# Fitting a nanobody to an acidic patch on an HD domain protein

How does a binder grip a surface crowded with carboxylates? Water already solvates them well, so whatever displaces it must offer good hydrogen bonds or opposite charge, while also accommodating the nonpolar side chains nearby. That is the problem posed by this site on a bacterial HD domain-containing protein.

The target sequence: MATLEQAIAFAAKQHAGQVDKANAPYILHPLRVMLNVPNIEHKIIAVLHDVLEDTETSIEDLQALGFQPHIIEAIVALTKQKVSHEYKPLNGPYKTLWRVL

The starting nanobody: EVQLVESGGGLVQPGGSLRLSCAASGYTVSDLRNGWYRQAPGKGREFVAAISSSGRTKYADSVKGRFTISRDNSKNTVYLQMNSLRAEDTAVYYCAARGSPTTRNYYWGQGTQVTVSS

Modelled complex:
């Protein structure tokens, strides 16, 4: 089972070299979101929330690292909501995470 | 149907510049991750640059500081500005759009040749 430390390391590796609109290292955003959410599961989801959208990361990569299916499903749901431009509110335990992303 | 049509390739001297264009149809360029990849003869396809739906950019180490990816949503077009070109940048350049946010299913253009030679 993948750990928070493994999630942080993976996110940092995948986002390496990316910059935000102010030309600052992009990894600072997922880290900031992670620090602003409670429990470990939400922190894992938060730090990984942009890897599917902004990097070459696939579901298979996350599965191979050992992240649990419900964590991967949450990341997929967050990614689809951001991409579609037709935002639908997330229901269930991850609703508040969507608001901080 | 998603279509991607590259243009702007050509022959250029070392140190020169080119701007590649990728005209997209069948989707809105701001809705998907778009990128540029290249393939030199006898080698595999390698990542060059990408721009996410939210506008985040990423570059291969070999092109950082020389290449800039951008998009113009009013023209539904993705660009690659290539400056300070080197012989090792010689390749066919492909525009790509990620067809699914969860997998590596990409739509690809036909490619445009970039040749850097004196």
């Amino acid at each position: 089972m993948a750990t928070l430390e493994q999630a942080i390391a993976f996110a940092a590796k995948q986002h390496a070299g990316q910059v935000d609109k102010a030309n600052a290292p992009y990894i600072l955003h997922p880290l900031r979101v992670m620090l602003n959410v409670p429990n470990i599961e939400h922190k894992i989801i938060a730090v990984l929330h942009d890897v599917l959208e902004d990097t070459e990361t696939s579901i298979e990569d996350l599965q191979a690292l050992g992240f649990q299916p419900h964590i991967i499903e949450a990341i997929v749901a967050l990614t689809k909501q951001k991409v579609s431009h037709e935002y639908k509110p997330l229901n269930g335990p991850y609703k508040t995470l969507w608001r901080v992303l | 149907e998603v279509q991607l049509v590259e243009s702007g390739g050509g022959l250029v001297q070392p140190g020169g510049s080119l701007r590649l264009s990728c005209a997209a149809s069948g989707y809105t360029v701001s809705d998907l991750r778009n990128g540029w990849y290249r393939q030199a003869p006898g080698k595999g396809r390698e990542f060059v640059a990408a721009i996410s739906s939210s506008g985040r950019t990423k570059y291969a180490d070999s092109v950082k500081g020389r290449f800039t990816i951008s998009r113009d949503n009013s023209k539904n077009t993705v660009y690659l500005q290539m400056n300070s070109l080197r012989a090792e940048d010689t390749a066919v350049y492909y525009c790509a759009a990620r067809g699914s946010p969860t997998t590596r299913n990409y739509y690809w253009g036909q490619g445009t040749q970039v040749t850097v030679s004196s």

All structures and outcomes here are model predictions, and none has been measured. Numbering runs sequentially along each chain rather than by an antibody scheme. Every edit is to the binder, and each trial is compared with the working design, the best so far.

## Trial 1: Phe31, Val56 and Thr58

What comes of phenylalanine in place of Asp31 in CDR1, with valine in place of Arg56 and threonine in place of Lys58 in CDR2? The model finds binding about as likely as before, so the starting design stays. Phe31 rests against target His85, which aspartate only grazed. Val56 adds target Gln18 to arginine's contacts, and Thr58 trades a hydrogen bond to the target's Gln14 backbone for one to Gln18.

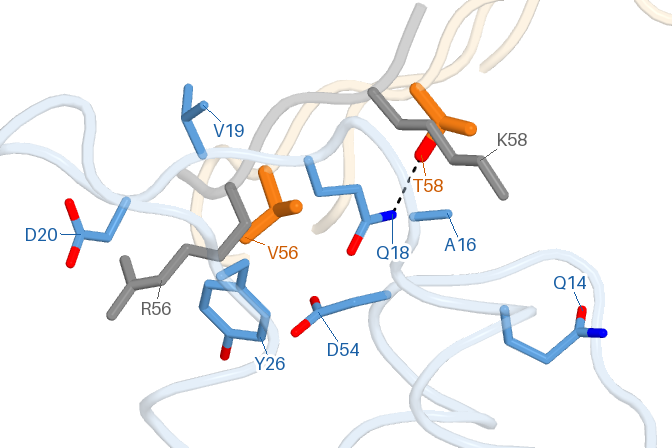
Valine in place of Arg56 and threonine in place of Lys58 near target Gln14, Gln18 and Tyr26, with old side chains gray, new ones orange and target residues blue. Here and below, any dashes link polar atoms that lie close in one sampled model; the text follows the consensus of the predictions, so the two can differ.

## Trial 2: Gly33 and Asp56

What about glycine in place of Arg33 in CDR1 and aspartate in place of Arg56? This variant is less likely to bind, by the model, and is dropped. No reliable pose emerges. Plausibly it suffers from losing Arg33's salt bridge to target Glu56, from bringing an acid beside target Asp54, or both.

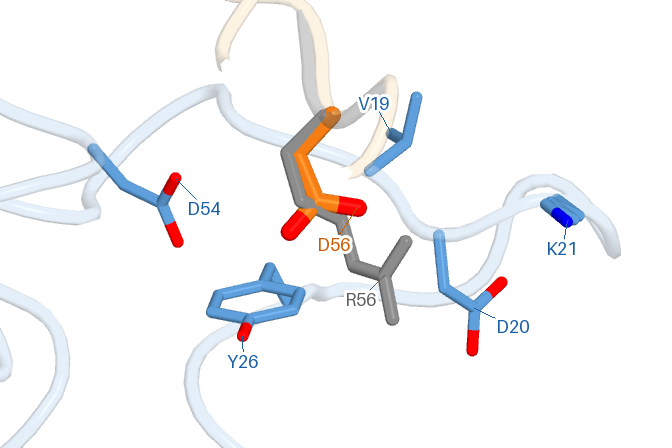
Aspartate in place of Arg56, laid onto the earlier pose near target Tyr26 and Asp54.

## Trial 3: Gly31

Does glycine in place of Asp31 matter? The predicted chance of binding hardly moves, and the working design stands. Aspartate only brushes target Val83 and His85, and glycine still brushes Val83, so there seems little to lose.

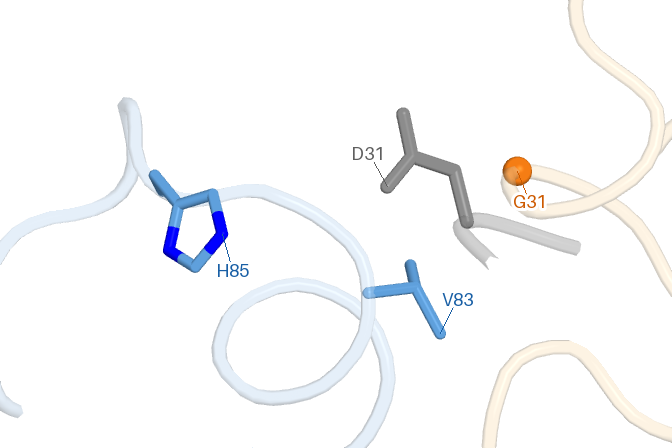
Glycine in place of Asp31 near target Val83 and His85.

## Trial 4: Leu56

How does leucine in place of Arg56 fare? The model rates it more likely to bind, and it becomes the working design. Leucine keeps arginine's packing against target Tyr26 and Asp54 and adds Gln18. Arginine made no salt bridge here, so a nonpolar side chain may fill the space with less cost in shedding water.

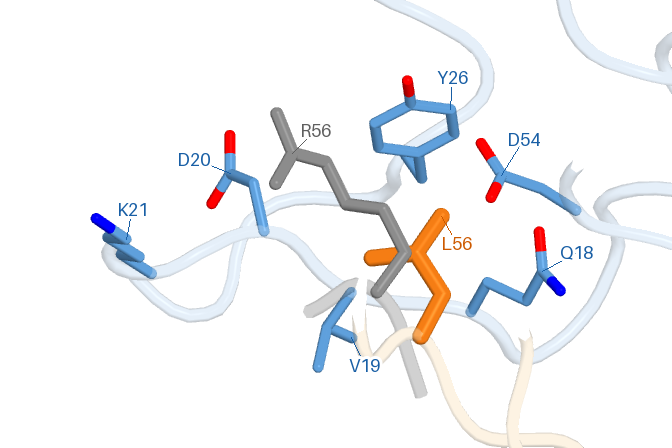
Leucine in place of Arg56 beside target Gln18, Tyr26 and Asp54.

## Trial 5: Arg54

What does arginine in place of Ser54 do in CDR2? Binding is about equally likely, by the model, so serine stays. Serine hydrogen-bonds to target Asp54, whereas arginine forms salt bridges with target Asp50 and Asp54 and a hydrogen bond to Tyr26. The pose also shifts, which may offset these gains.

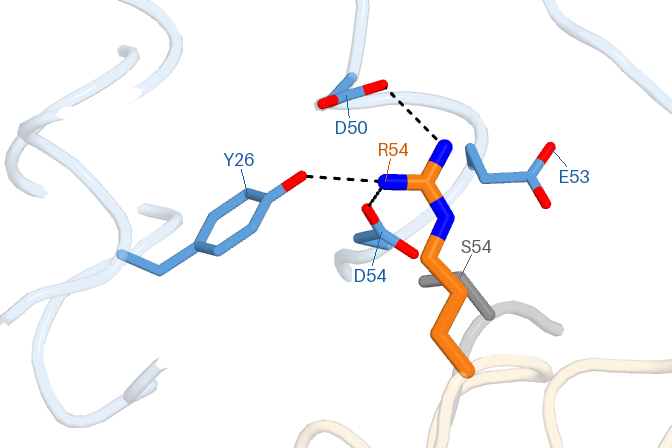
Arginine in place of Ser54 among target Tyr26, Asp50 and Asp54.

## Trial 6: Tyr52, Trp56 and Ser57

What follows from tyrosine in place of Ser52, tryptophan in place of Leu56 and serine in place of Thr57, all in CDR2? Predicted binding becomes far less likely, and the edits are discarded. The model cannot place this binder with confidence. Ser52 and Leu56 both lie against target Asp54, so two large rings may crowd that spot.

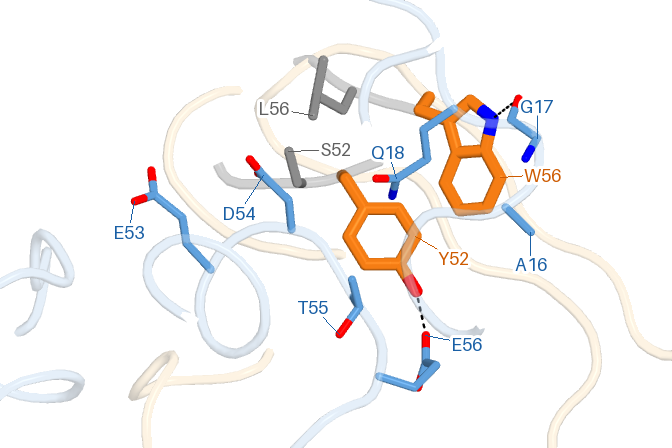
Tryptophan in place of Leu56 and tyrosine in place of Ser52 near target Gln18 and Asp54.

## Trial 7: Tyr53 and Glu56

And tyrosine in place of Ser53 in CDR2, with glutamate in place of Leu56? By the model, this pair is much less likely to bind, so it is set aside. No dependable pose appears. Tyrosine may be too large where serine meets target Glu53, and glutamate may repel target Asp54.

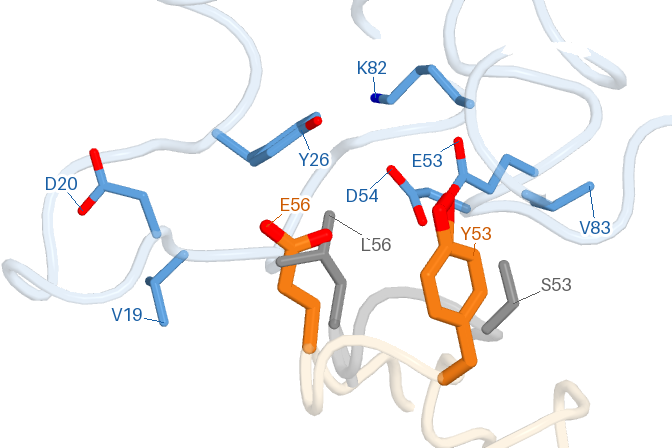
Glutamate in place of Leu56 and tyrosine in place of Ser53 near target Tyr26, Glu53 and Asp54.

## Trial 8: Phe102

What happens with phenylalanine in place of Thr102 in CDR3? The modelled likelihood of binding rises, and the edit is carried forward. Threonine packs against target Ile59 and Val76. The ring also reaches target Leu52, Thr79 and Lys80, while the backbone hydrogen bond to Ile59 survives. Covering more of this largely nonpolar patch probably explains the gain.

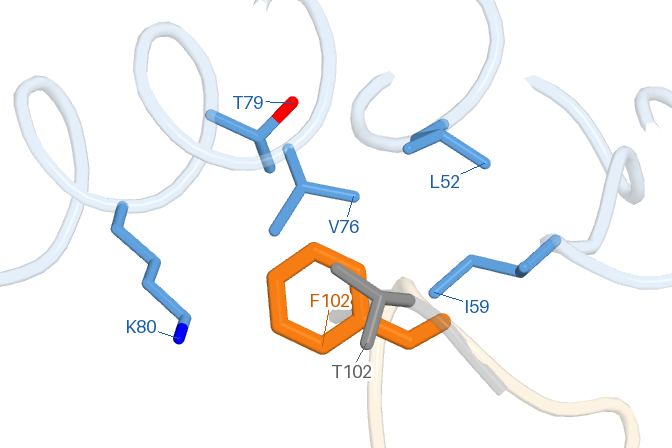
Phenylalanine in place of Thr102 against target Leu52, Ile59, Val76, Thr79 and Lys80.

## Trial 9: Arg54 and Ile57

Now, what of arginine in place of Ser54 together with isoleucine in place of Thr57? The model judges binding more likely, and both join the working design. Arg54 pairs with target Asp50, Glu53 and Asp54, while Ile57, like threonine, only skims target Gly17 and Gln18. Binder Lys58 gains hydrogen bonds to the target backbone at Lys13 and Gln14. Arginine made no difference in trial 5, so its benefit may depend on Ile57 or Phe102.

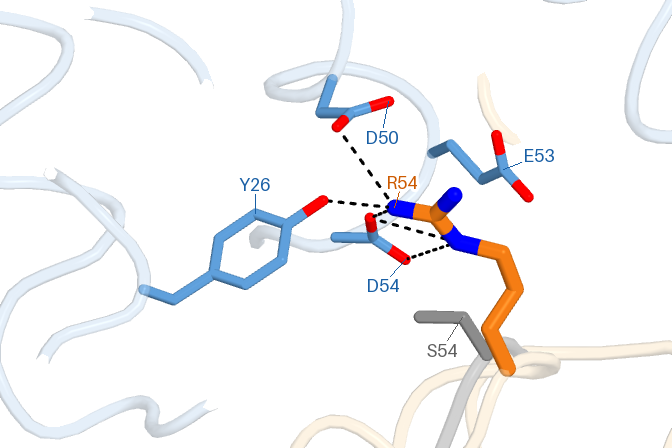
Arginine in place of Ser54 beside target Tyr26, Asp50, Glu53 and Asp54.

## Trial 10: Glu54 and Glu106

How do glutamate in place of Arg54 and glutamate in place of Tyr106, in CDR3, fare together? They leave the binder far less likely to bind, by the model, and neither is kept. The pose becomes uncertain. Repulsion is the natural inference, since one new acid would face the target's Asp50 cluster and the other its Glu56.

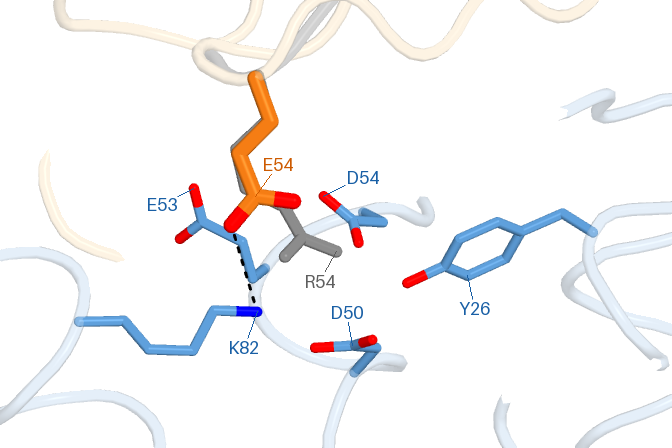
Glutamate in place of Arg54 near target Asp50, Glu53 and Asp54.

## Trial 11: Asp53 and Tyr98

What about aspartate in place of Ser53 and tyrosine in place of Arg98 in CDR3? The predicted chance of binding falls steeply, and the working design holds. No trustworthy pose results. Arg98 donates hydrogen bonds to the target backbone at Thr55 and Thr57, an arrangement tyrosine is unlikely to copy, and the aspartate would approach target Glu53.

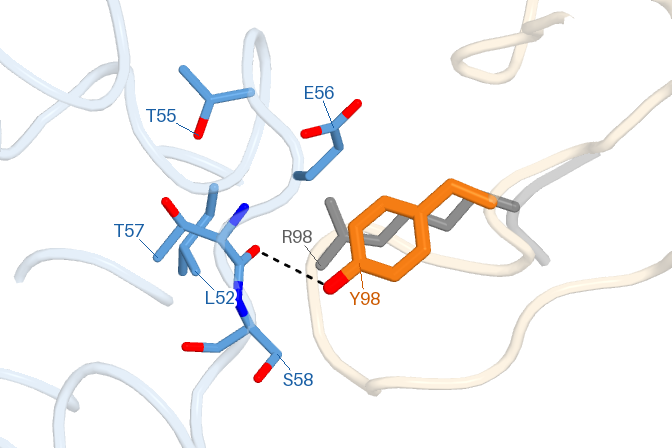
Tyrosine in place of Arg98 near target Thr55 and Thr57.

## Trial 12: Tyr33

What does tyrosine in place of Arg33 bring? The model considers it less likely to bind, so arginine remains. The ring lies against target Asp54, Thr55 and Glu56, but the salt bridge to Glu56 disappears. Binder Lys58, Phe102 and Arg104 each lose a hydrogen bond to the target backbone, apparently outweighing the new contacts.

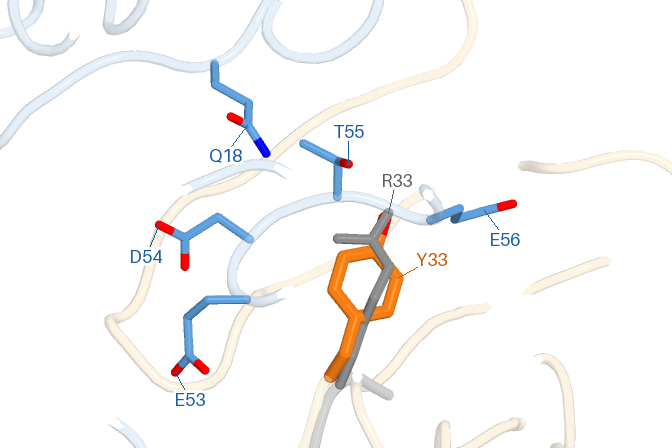
Tyrosine in place of Arg33 beside target Asp54, Thr55 and Glu56.

## Trial 13: Arg106

And arginine in place of Tyr106? Binding is less likely in the model, and the edit is left behind. A hydrogen bond to target Glu56 becomes a salt bridge, but binder Arg104 loses its bond to that residue's backbone. With binder Arg33 already paired to Glu56, another arginine may add little.

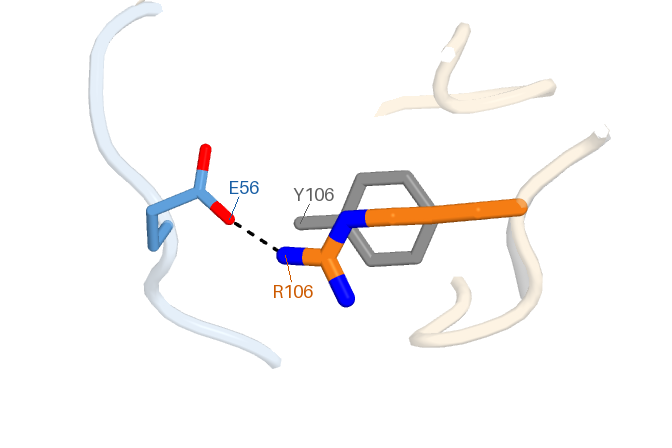
Arginine in place of Tyr106 beside target Glu56.

## Trial 14: Ser54 and Thr102

What comes of serine in place of Arg54 and threonine in place of Phe102? The variant is predicted to be less likely to bind and is not adopted. The salt bridges at position 54 give way to a hydrogen bond with target Asp54, and packing at 102 shrinks to target Ile59 and Val76. Either loss could contribute.

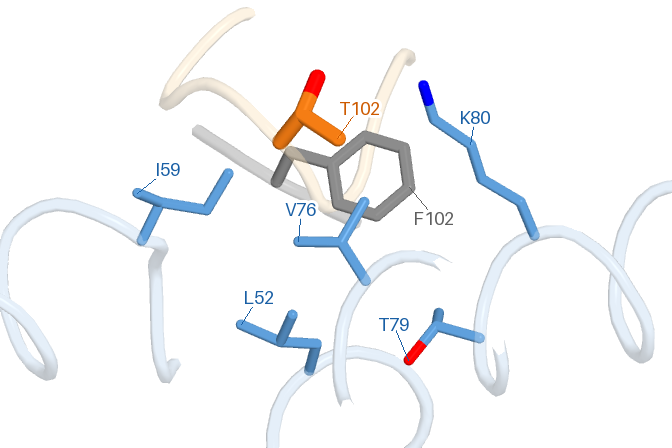
Threonine in place of Phe102 near target Leu52, Ile59 and Val76.

## Trial 15: Arg53, Tyr104 and Asn106

How about arginine in place of Ser53, with tyrosine in place of Arg104 and asparagine in place of Tyr106 in CDR3? The model makes binding less likely, so the working design is unchanged. Arg53 gains a salt bridge to target Glu53. However, position 104 loses its bridge to target Asp61, and neither CDR3 replacement holds target Glu56, which seems a poor exchange.

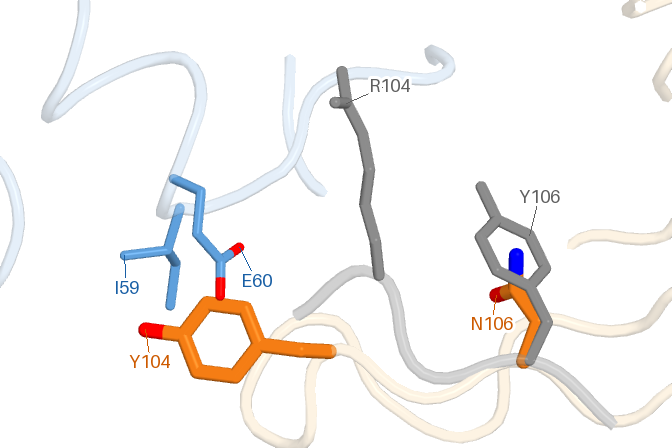
Tyrosine in place of Arg104 and asparagine in place of Tyr106, with the old binder laid onto the new pose and target Ile59 and Glu60 drawn.

## Trial 16: Thr58

What does threonine in place of Lys58 do alone? By the model, binding is about as likely either way, and lysine stays. Hydrogen bonds to the target backbone at Lys13 and Gln14 are exchanged for one to Gln18, apparently an even trade.

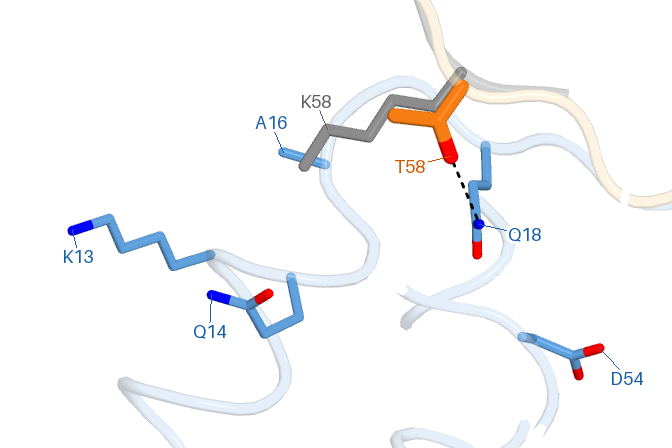
Threonine in place of Lys58 near target Lys13, Gln14 and Gln18.

## Trial 17: Tyr33, Leu99 and Arg106

What if tyrosine in place of Arg33 and arginine in place of Tyr106 come with leucine in place of Gly99 in CDR3? The combination is far more likely to bind, by the model, and becomes the working design. Tyr33 now hydrogen-bonds to both the side chain and backbone of target Glu56, and Arg106 supplies the salt bridge. Binder framework residues Tyr37 and Phe47 close against that glutamate too.

Tyr33 and Arg106 each did worse alone, but together they keep one arginine and one tyrosine at these positions, in exchanged places. Leu99, like glycine, makes no lasting target contact, though it may shape the loop. The credit belongs to the set.

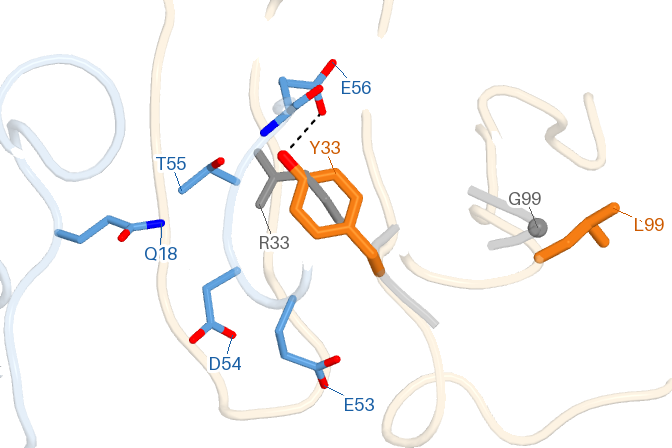
Tyrosine in place of Arg33 and leucine in place of Gly99, with target Asp54, Thr55 and Glu56.

## Trial 18: Trp33

What about tryptophan in place of Tyr33? Modelled binding becomes much less likely, so tyrosine is retained. Tryptophan still touches target Glu56, but loses the hydrogen bonds to it and the packing on Asp54 and Thr55. Tyrosine's hydroxyl and narrower ring appear to matter here.

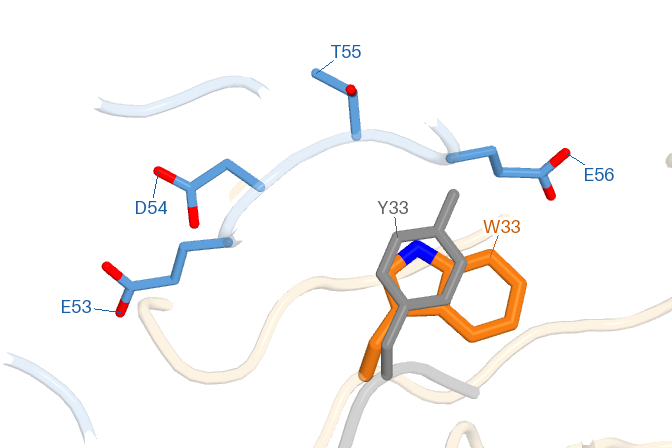
Tryptophan in place of Tyr33 near target Asp54, Thr55 and Glu56.

## Trial 19: Ile29

Does isoleucine in place of Val29 in CDR1 change anything? The predicted likelihood of binding is essentially the same, and valine stays. Neither side chain keeps contact with the target.

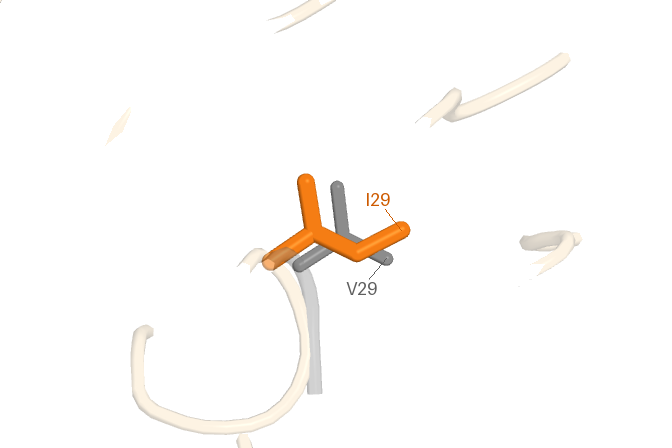
Isoleucine in place of Val29, with no target residue close enough to draw.

## What this target wants

The best design is that of trial 17, which has a confidently modelled interface and is predicted to be far more likely to bind than the start.

Its sequence: EVQLVESGGGLVQPGGSLRLSCAASGYTVSDLYNGWYRQAPGKGREFVAAISSRGLIKYADSVKGRFTISRDNSKNTVYLQMNSLRAEDTAVYYCAARLSPFTRNRYWGQGTQVTVSS

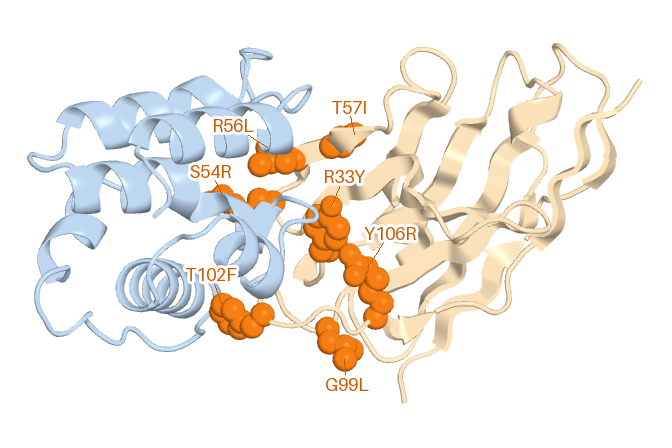
The final complex, with the target pale blue, the binder pale orange and changed side chains as orange spheres.

The predictions favor surrounding target Glu56 with binder Tyr33, Tyr37, Phe47 and Arg106, with positions 33 and 106 chosen together and supported only in the company of Leu99. They favor an aromatic ring at 102 for the target's Leu52, Ile59 and Val76 patch, and leucine at 56 against target Tyr26.

The favored design also sets Arg54, accompanied by Ile57, against target Asp50 and Asp54, although it lies near the like charge of target Lys82. It keeps Arg98 on the target backbone, Arg104 on target Asp61, and small hydrogen-bonding serines at 52 and 53. Positions 29, 31 and 58 tolerate the replacements tried.

The predictions argue against tryptophan at 33. On evidence from combined edits only, they also disfavor large rings at 52, 53 and 56 and new acids facing the target's carboxylates. An added salt bridge alone does not reliably help, so each should be judged with its neighbours.